# Substitutions in a nanobody modelled against a streptococcal DNA-binding protein

The target, a DNA-binding protein from Streptococcus or a domain of it: MQRLEVYKNYQHLYDLRMAILLNLSTIYLYNQDRNMCKQICYTLLEDAKNKKSYDRLAICYVRIGICTDDSKLIQKGFSLLELTDETSMLAHLKKEVETYHQPKEI

The starting nanobody, numbered sequentially rather than by an antibody scheme: QVQLQESGGGLVQAGGSLRLSCAVSGITVSDAINYWYRQAPGKQRELVAIIIGDDSAKYADSAKGRFTISRDNTKNTVYLQMDNLKPEDTAVYYCNATNGYDDYWGQGTQVTVSS

Predicted complex (target, then binder):
């Protein structure tokens, strides 16, 4: 197997793993497992920084903010999406905050 | 201890230029994501520019084409070059850095643009 072809396959597997982790973080958030969602989002955050992905960065900020009850971090994520004109993603994440960052009533 | 100190603000006539500096100590700027915010009187603080790495920058619509965020890793300093300034750019400008865990702010520097 050529070295270049092995390298390309590892990069595809790494990117696939990041996509799977993004989906897992969504599932853990929806199941209200904040600790697991947070841990996954920190891994995704490091990848978003390395890839210079503003969308992933904002998703991580908002979800970590929900999971740690950090309204300032949530707002940082929103501001980033406003700056990058990602209106559809902004609306989606605002609904996530409304659903999963509510004070506990019981 | 982490400190961010802004400088380079002041009074300038419309159409002029200013360069803001943010000297960072206690962390390495290349390990963080770096931002410039501004807050005009009576308005909410708004994100103006972000830089990831040395070459990936994004700007608010009000800043595009006029402002440039950059950094000098050897001086551990973040810059905001502001050209073709307008009275509506009048605000306190804040530098901000985060590594995703910690969020650091400077004290701000006043920029006043007269017509």
């Amino acid at each position: 197997m050529q070295r270049l072809e092995v390298y390309k396959n590892y990069q595809h597997l790494y990117d696939l793993r990041m996509a799977i982790l993004l989906n897992l973080s969504t599932i853990y958030l929806y199941n209200q497992d904040r600790n697991m969602c947070k841990q996954i989002c920190y891994t995704l955050l490091e990848d978003a920084k390395n890839k210079k992905s503003y969308d992933r960065l904002a998703i991580c900020y908002v979800r970590i903010g929900i999971c740690t009850d950090d309204s300032k971090l949530i707002q940082k994520g929103f501001s980033l999406l406003e700056l990058t004109d990602e209106t559809s993603m902004l609306a989606h994440l605002k609904k996530e905050v409304e659903t999963y960052h509510q004070p506990k009533e019981i | 201890q982490v400190q961010l100190q802004e400088s380079g603000g002041g009074l300038v006539q419309a159409g002029g230029s200013l360069r803001l500096s943010c000297a960072v100590s206690g962390i390495t700027v290349s390990d963080a994501i770096n931002y410039w915010y501004r807050q005009a009187p009576g308005k909410q603080r708004e994100l103006v520019a972000i830089i990831i790495g040395d070459d990936s920058a994004k700007y608010a619509d009000s800043a595009k084409g006029r402002f440039t965020i950059s950094r000098d890793n050897t001086k551990n300093t973040v810059y905001l070059q502001m050209d073709n300034l307008k009275p509506e750019d009048t605000a306190v400008y804040y530098c901000n850095a985060t590594n995703g865990y910690d969020d650091y702010w400077g004290q701000g520097t006043q920029v006043t643009v007269s017509s």

All structures and outcomes here are computed predictions, and none has been measured.

## 1. Y59R

Binder Y59, in CDR2, only grazes target L83. In silico, Y59R should sharply lower affinity relative to the starting design, which remains the reference (the best design so far). No reliable complex emerges. So faint a contact hardly explains this, and the ring may instead support the binder's own structure.

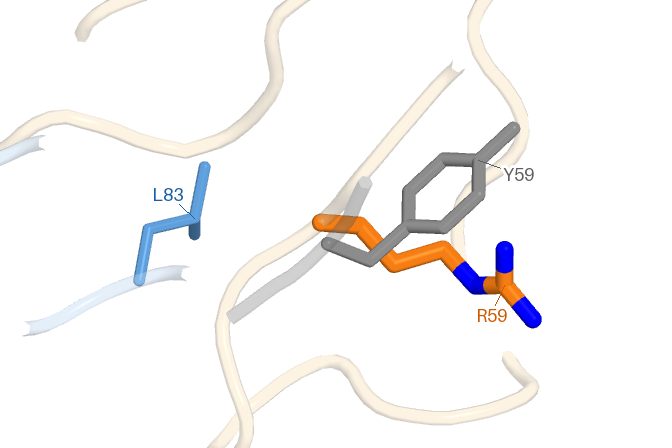
Y59R beside target L83, with the old side chain in gray, the new one in orange and target residues in blue. These views use one predicted model apiece and draw its polar contacts as dashes; some don't hold up in repeat predictions, and the text doesn't count them.

## 2. Y59F

Y59F removes only the hydroxyl from the same binder tyrosine at the edge of target L83. Bearing this substitution, the binder is predicted to bind about as strongly as the reference, which is retained. F59 still brushes L83, suggesting that the ring matters and the hydroxyl is dispensable.

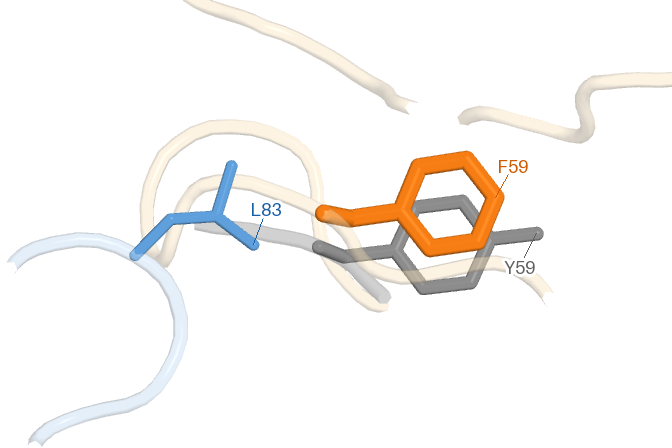
Y59F beside target L83.

## 3. S56I

Binder S56, in CDR2, rests against target K52 and hydrogen-bonds to target Y54, both through the backbone and otherwise. Engineered into the reference, S56I is expected to loosen binding greatly and is discarded. The mutant cannot be placed with confidence. A branched, nonpolar side chain probably fits poorly where a small hydroxyl sat.

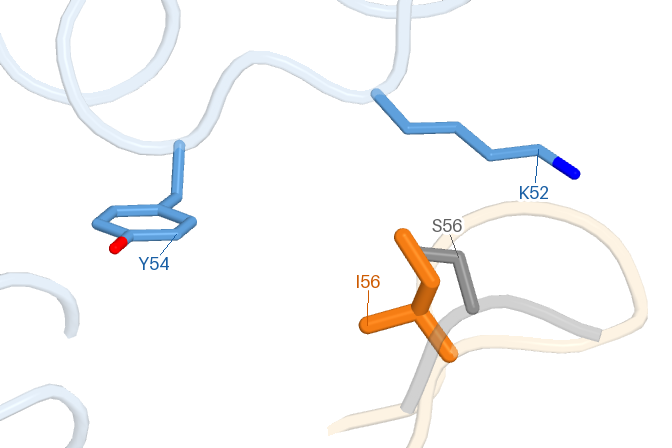
S56I with target K52 and Y54.

## 4. D103Q

Binder D103, in CDR3, forms a salt bridge with target K76. In silico, D103Q should lower affinity severely, so aspartate stays. The model finds no convincing arrangement of the two proteins. Glutamine is longer and neutral, and the lysine plausibly needs a closely positioned negative charge.

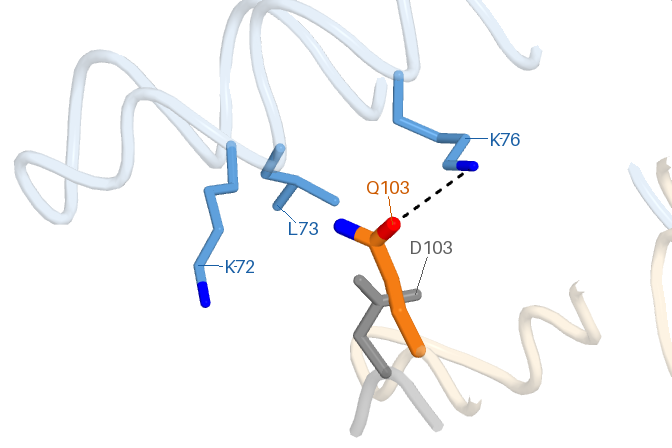
D103Q with target K72, L73 and K76.

## 5. S56G

S56G removes the binder side chain that lies by target K52 and Y54. The resulting binder is predicted to bind less strongly, and the reference stands. G56 keeps only the backbone hydrogen bond to Y54. Binder A57 loses its own backbone bond to Y54, and binder L47 slips off target L80. Serine may steady the loop, which flexible glycine would do less well.

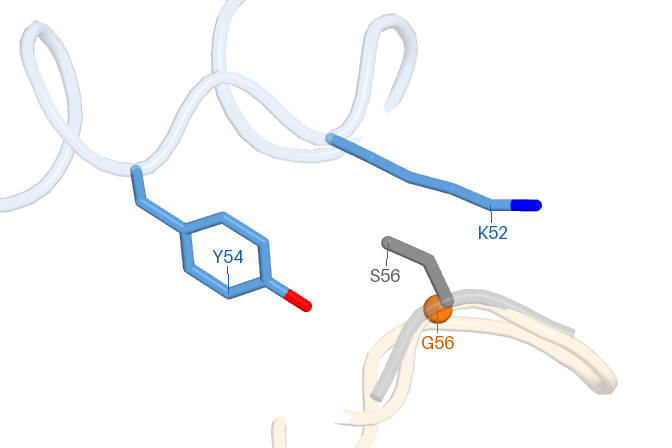
S56G with target K52 and Y54.

## 6. Y101R

Binder Y101, in CDR3, lies against target Y42. Engineered into the reference, Y101R tightens predicted binding, and this mutant becomes the new reference. R101 also lies against Y42, while binder L47 loses its contact with target L80. These contacts do not explain the gain, although a cation–π attraction between arginine and the ring is one possibility.

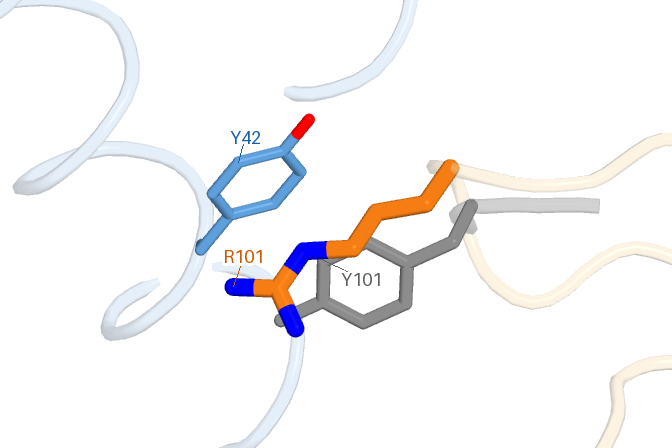
Y101R beside target Y42.

## 7. Y35H and I52R

Binder Y35, in CDR1, hydrogen-bonds to target Y61 and presses against it and target K76. Binder I52, in CDR2, nestles among target K49, K52 and Y54. In silico, Y35H with I52R should lower affinity drastically, and neither is kept. No dependable complex is obtained. Histidine may be too short to reach Y61, and arginine brings positive charge near the lysines, but the two effects cannot be separated.

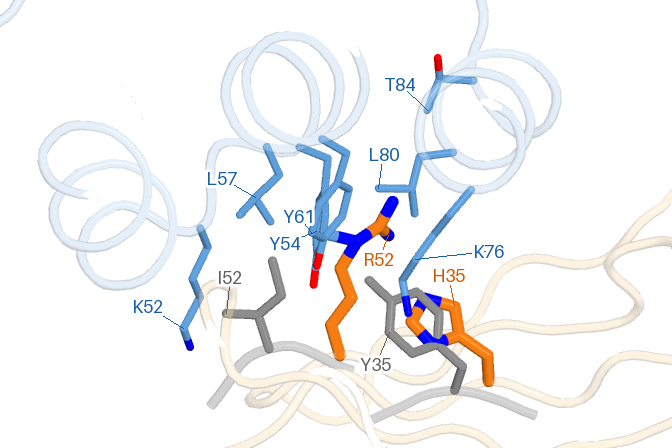
Y35H and I52R with target K52, Y54, L57, Y61, K76, L80 and T84.

## 8. S56N and R101Y

S56N alters the binder serine beside target K52 and Y54, while R101Y restores tyrosine against target Y42. Bearing both, the binder is expected to bind less strongly, so the reference is unchanged.

N56 touches K52 and Y54, hydrogen-bonds to the K52 backbone and keeps the backbone bond to Y54. Y101 still meets Y42. However, binder D31 and I52 lose their contacts with target K49, and binder Y35 no longer leans on target Y61. Reversing a favorable substitution could account for the decline, leaving the effect of asparagine uncertain.

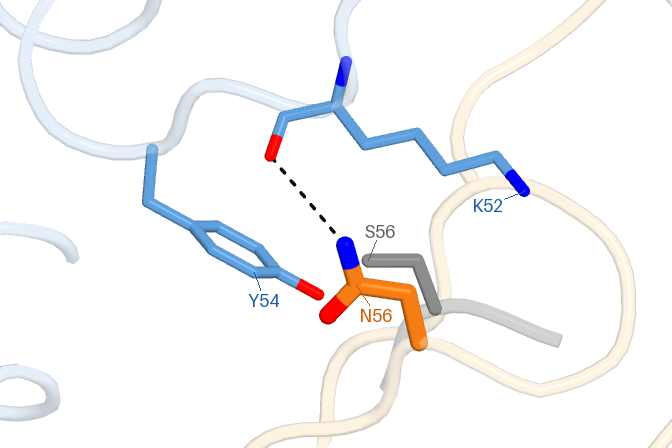
S56N with target K52 and Y54.

## 9. I52L and G100S

Binder I52 contacts target K49, K52 and Y54, whereas binder G100, in CDR3, only skims target Y42, L45, Y61, I64 and L73. Engineered into the reference, I52L and G100S are predicted to loosen binding greatly, and both are dropped. The binder's placement becomes uncertain. Leucine's different branching might spoil the fit, or serine might restrict a turn that needs glycine.

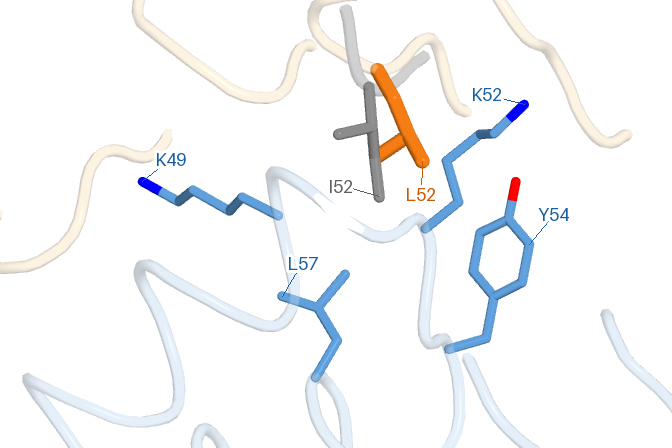
I52L with target K49, K52, Y54 and L57.

## 10. Y59G

Y59G strips away the binder side chain that grazes target L83. In silico, it should lower affinity, and tyrosine is retained. G59 remains marginally in touch with L83, but binder S56 loses its backbone bond to target Y54, and binder T98 loses its packing against target Y61. Together with the arginine and phenylalanine mutants, this suggests that an aromatic ring here helps position other binder residues.

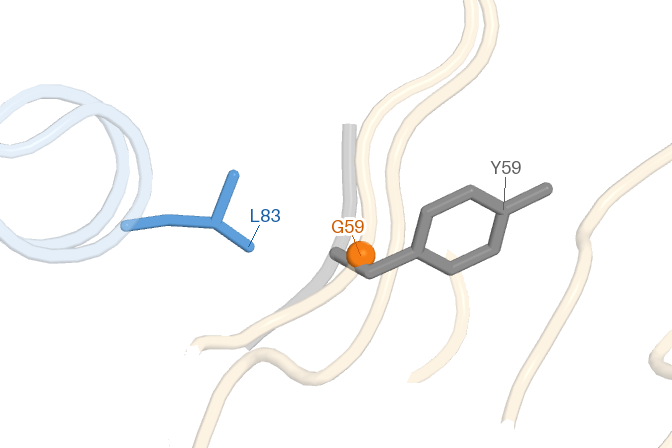
Y59G beside target L83.

## 11. I50V

Binder I50, in CDR2, sits against target Y54 and L80. Bearing the I50V substitution, the binder is predicted to bind more strongly and becomes the reference, now carrying V50 and R101. Valine keeps both contacts, although binder T98 eases away from target Y61. With no new contact to explain the gain, the smaller side chain may simply fit a tight space better.

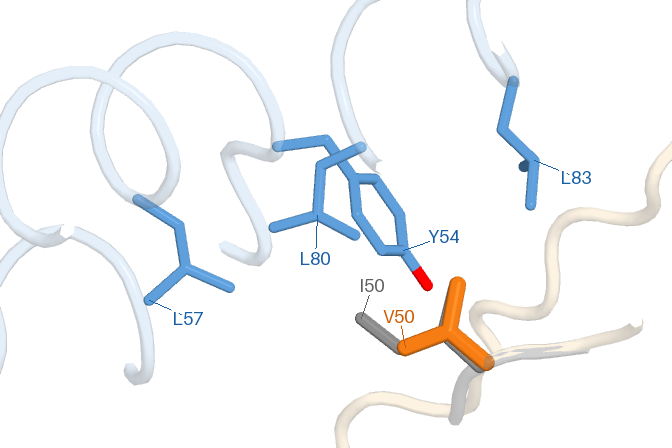
I50V with target Y54, L57, L80 and L83.

## 12. D103W

D103W replaces the binder aspartate paired with target K76. Engineered into the reference, it is expected to loosen binding severely and is set aside. No trustworthy complex results. Like glutamine, tryptophan cannot form the salt bridge, and its bulk may add to the difficulty.

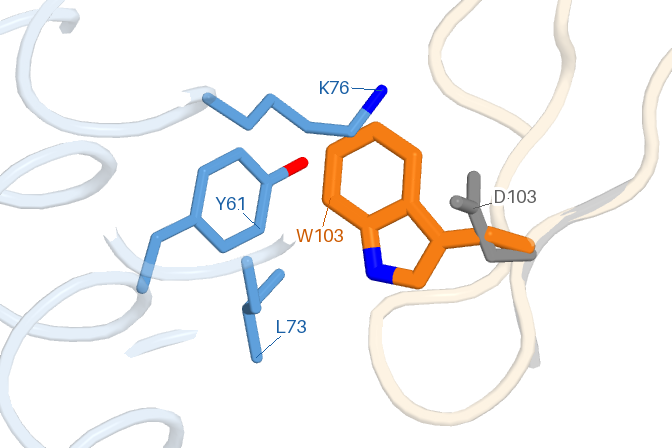
D103W laid onto the earlier design's pose, with target Y61, L73 and K76.

## 13. V50L and D103E

Binder V50 contacts target Y54 and L80, and binder D103 pairs with target K76. In silico, lengthening both through V50L and D103E should sharply lower affinity, so neither is adopted.

L50 touches Y54 but exchanges L80 for target L83, and E103 keeps the salt bridge. Binder N96 loses its hydrogen bond to K76, and binder I52 parts from target K49. Either longer side chain could be displacing its neighbors, and preserving the charge pair is evidently not enough.

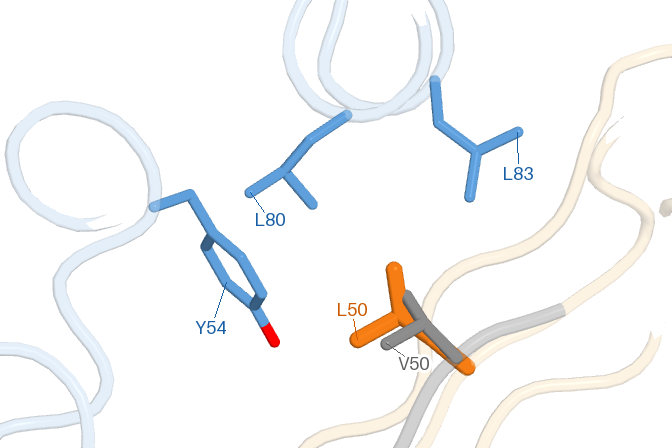
V50L with target Y54, L80 and L83.

## 14. V50M and S56W

Binder V50 lies against target Y54 and L80, and binder S56 against target K52 and Y54. Bearing V50M and S56W, the binder is predicted to bind far less strongly, and the reference stands. The model cannot settle on a complex. Both substitutions add bulk around Y54, so crowding is plausible, though this mutant cannot assign it to either.

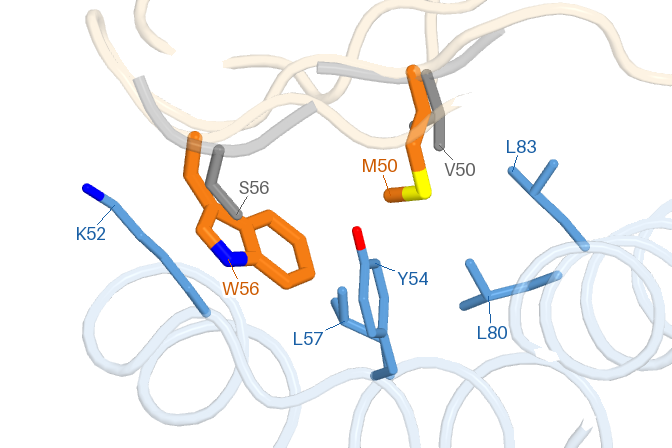
V50M and S56W with target K52, Y54, L57, L80 and L83.

## 15. S56W

Here S56W is made alone, at the binder position touching target K52 and Y54. Engineered into the reference, it greatly loosens predicted binding and is rejected. W56 lies against both residues, keeps the backbone bond to Y54 and adds a hydrogen bond to the K52 backbone. These contacts do not explain the loss, which may reflect strain in the loop. Tryptophan alone could account for the previous outcome, so the effect of V50M remains unknown.

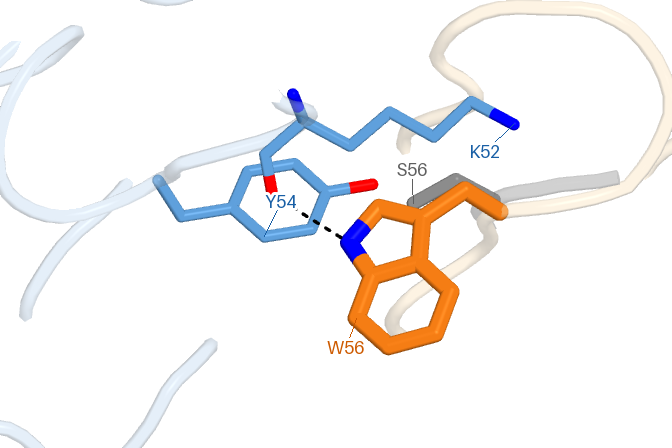
S56W with target K52 and Y54.

## 16. G100F

Binder G100 makes only glancing contact with target Y42 and L45. In silico, G100F should lower affinity, and glycine stays. F100 settles against target L45, E46 and K49, but binder Y35 loses contact with target K76. The added surface may come at the cost of distorting CDR3 or shifting the binder.

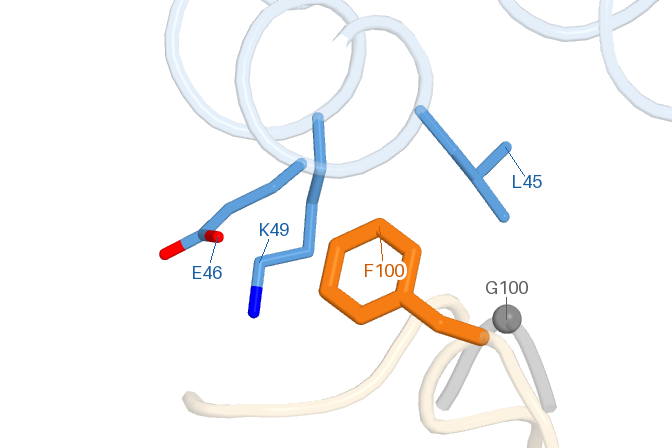
G100F with target L45, E46 and K49.

## 17. T98W and N99K

In the binder's CDR3, T98 just reaches target Y61, and N99 just reaches target L45. Bearing T98W and N99K, the binder is predicted to bind more strongly, and both substitutions enter the reference.

W98 rests against target L45, Y61 and L73, K99 has no persistent partner, and binder R101 gains a hydrogen bond to target Q39. Covering this hydrophobic patch with an indole ring is a plausible explanation, but the gain belongs to the pair.

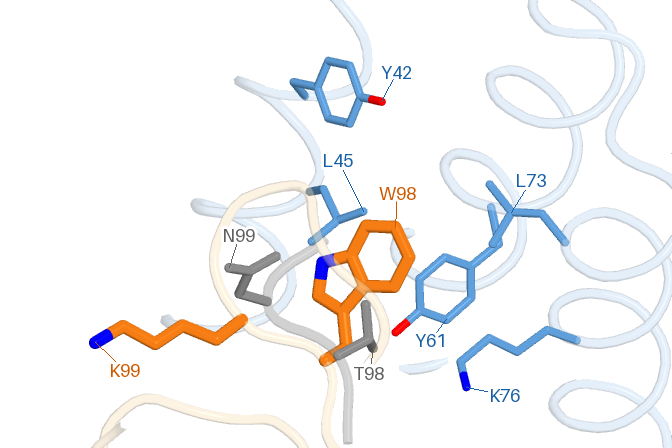
T98W and N99K with target Y42, L45, Y61, L73 and K76.

## 18. W98I

Binder W98 spans target L45, Y61 and L73. Engineered into the reference, W98I is expected to loosen binding, so tryptophan is retained. I98 touches Y61 and target K76 but no longer covers the leucines. Binder Y35 stops packing against Y61, and binder D103 loses its salt bridge to K76. With K99 held constant, this suggests that the patch suits a broad ring better than a compact aliphatic group.

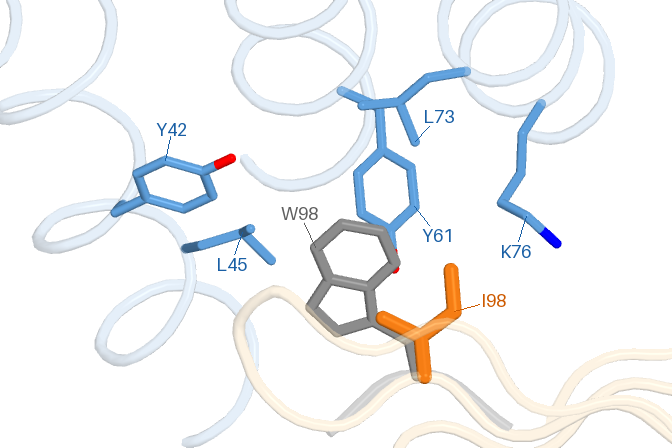
W98I with target Y42, L45, Y61, L73 and K76.

## What the target asks of a binder

The best design overall is mutant 17, which carries I50V, T98W, N99K and Y101R. Its interface is modelled with confidence, and it is predicted to bind far more strongly than the starting nanobody.

Its sequence: QVQLQESGGGLVQAGGSLRLSCAVSGITVSDAINYWYRQAPGKQRELVAVIIGDDSAKYADSAKGRFTISRDNTKNTVYLQMDNLKPEDTAVYYCNAWKGRDDYWGQGTQVTVSS

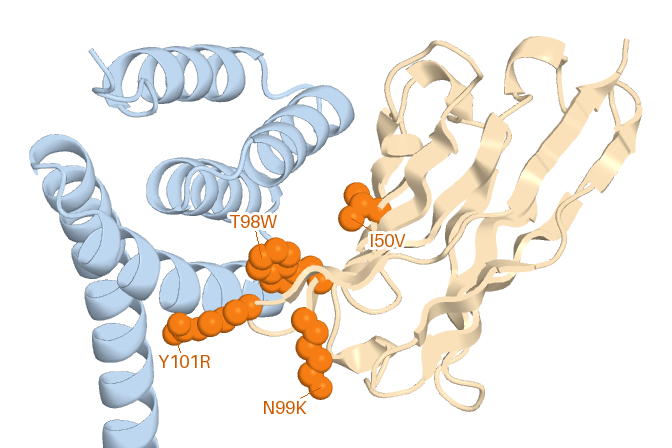
The whole final complex, with the target in pale blue, the binder in pale orange and side chains that differ from the start as orange spheres.

Around target Y61 and K76, the predictions favor aromatic packing alongside well-placed polar groups. Binder W98 covers target L45, Y61 and L73, binder Y35 hydrogen-bonds to Y61, and binder N96 and D103 hold K76. Arginine is preferred to tyrosine at binder position 101, beside target Y42 and Q39.

Around target Y54, the predictions favor compact side chains: valine at binder position 50 and serine at 56. Binder I33, L47, I52 and K58 extend the packing across the face from target K49 to T84, and binder D55 pairs with target K52. Binder position 59 appears to need an aromatic ring despite its slight contact.

The predictions argue against removing the charge at binder position 103, placing glycine or a bulky hydrophobic residue at 56, using arginine or glycine at 59, and introducing phenylalanine at 100. Substitutions at binder positions 35 and 52 fare poorly, but are seen only in combinations. Added contacts do not guarantee a predicted gain, and the favored designs preserve the existing fit around target Y54 and K76.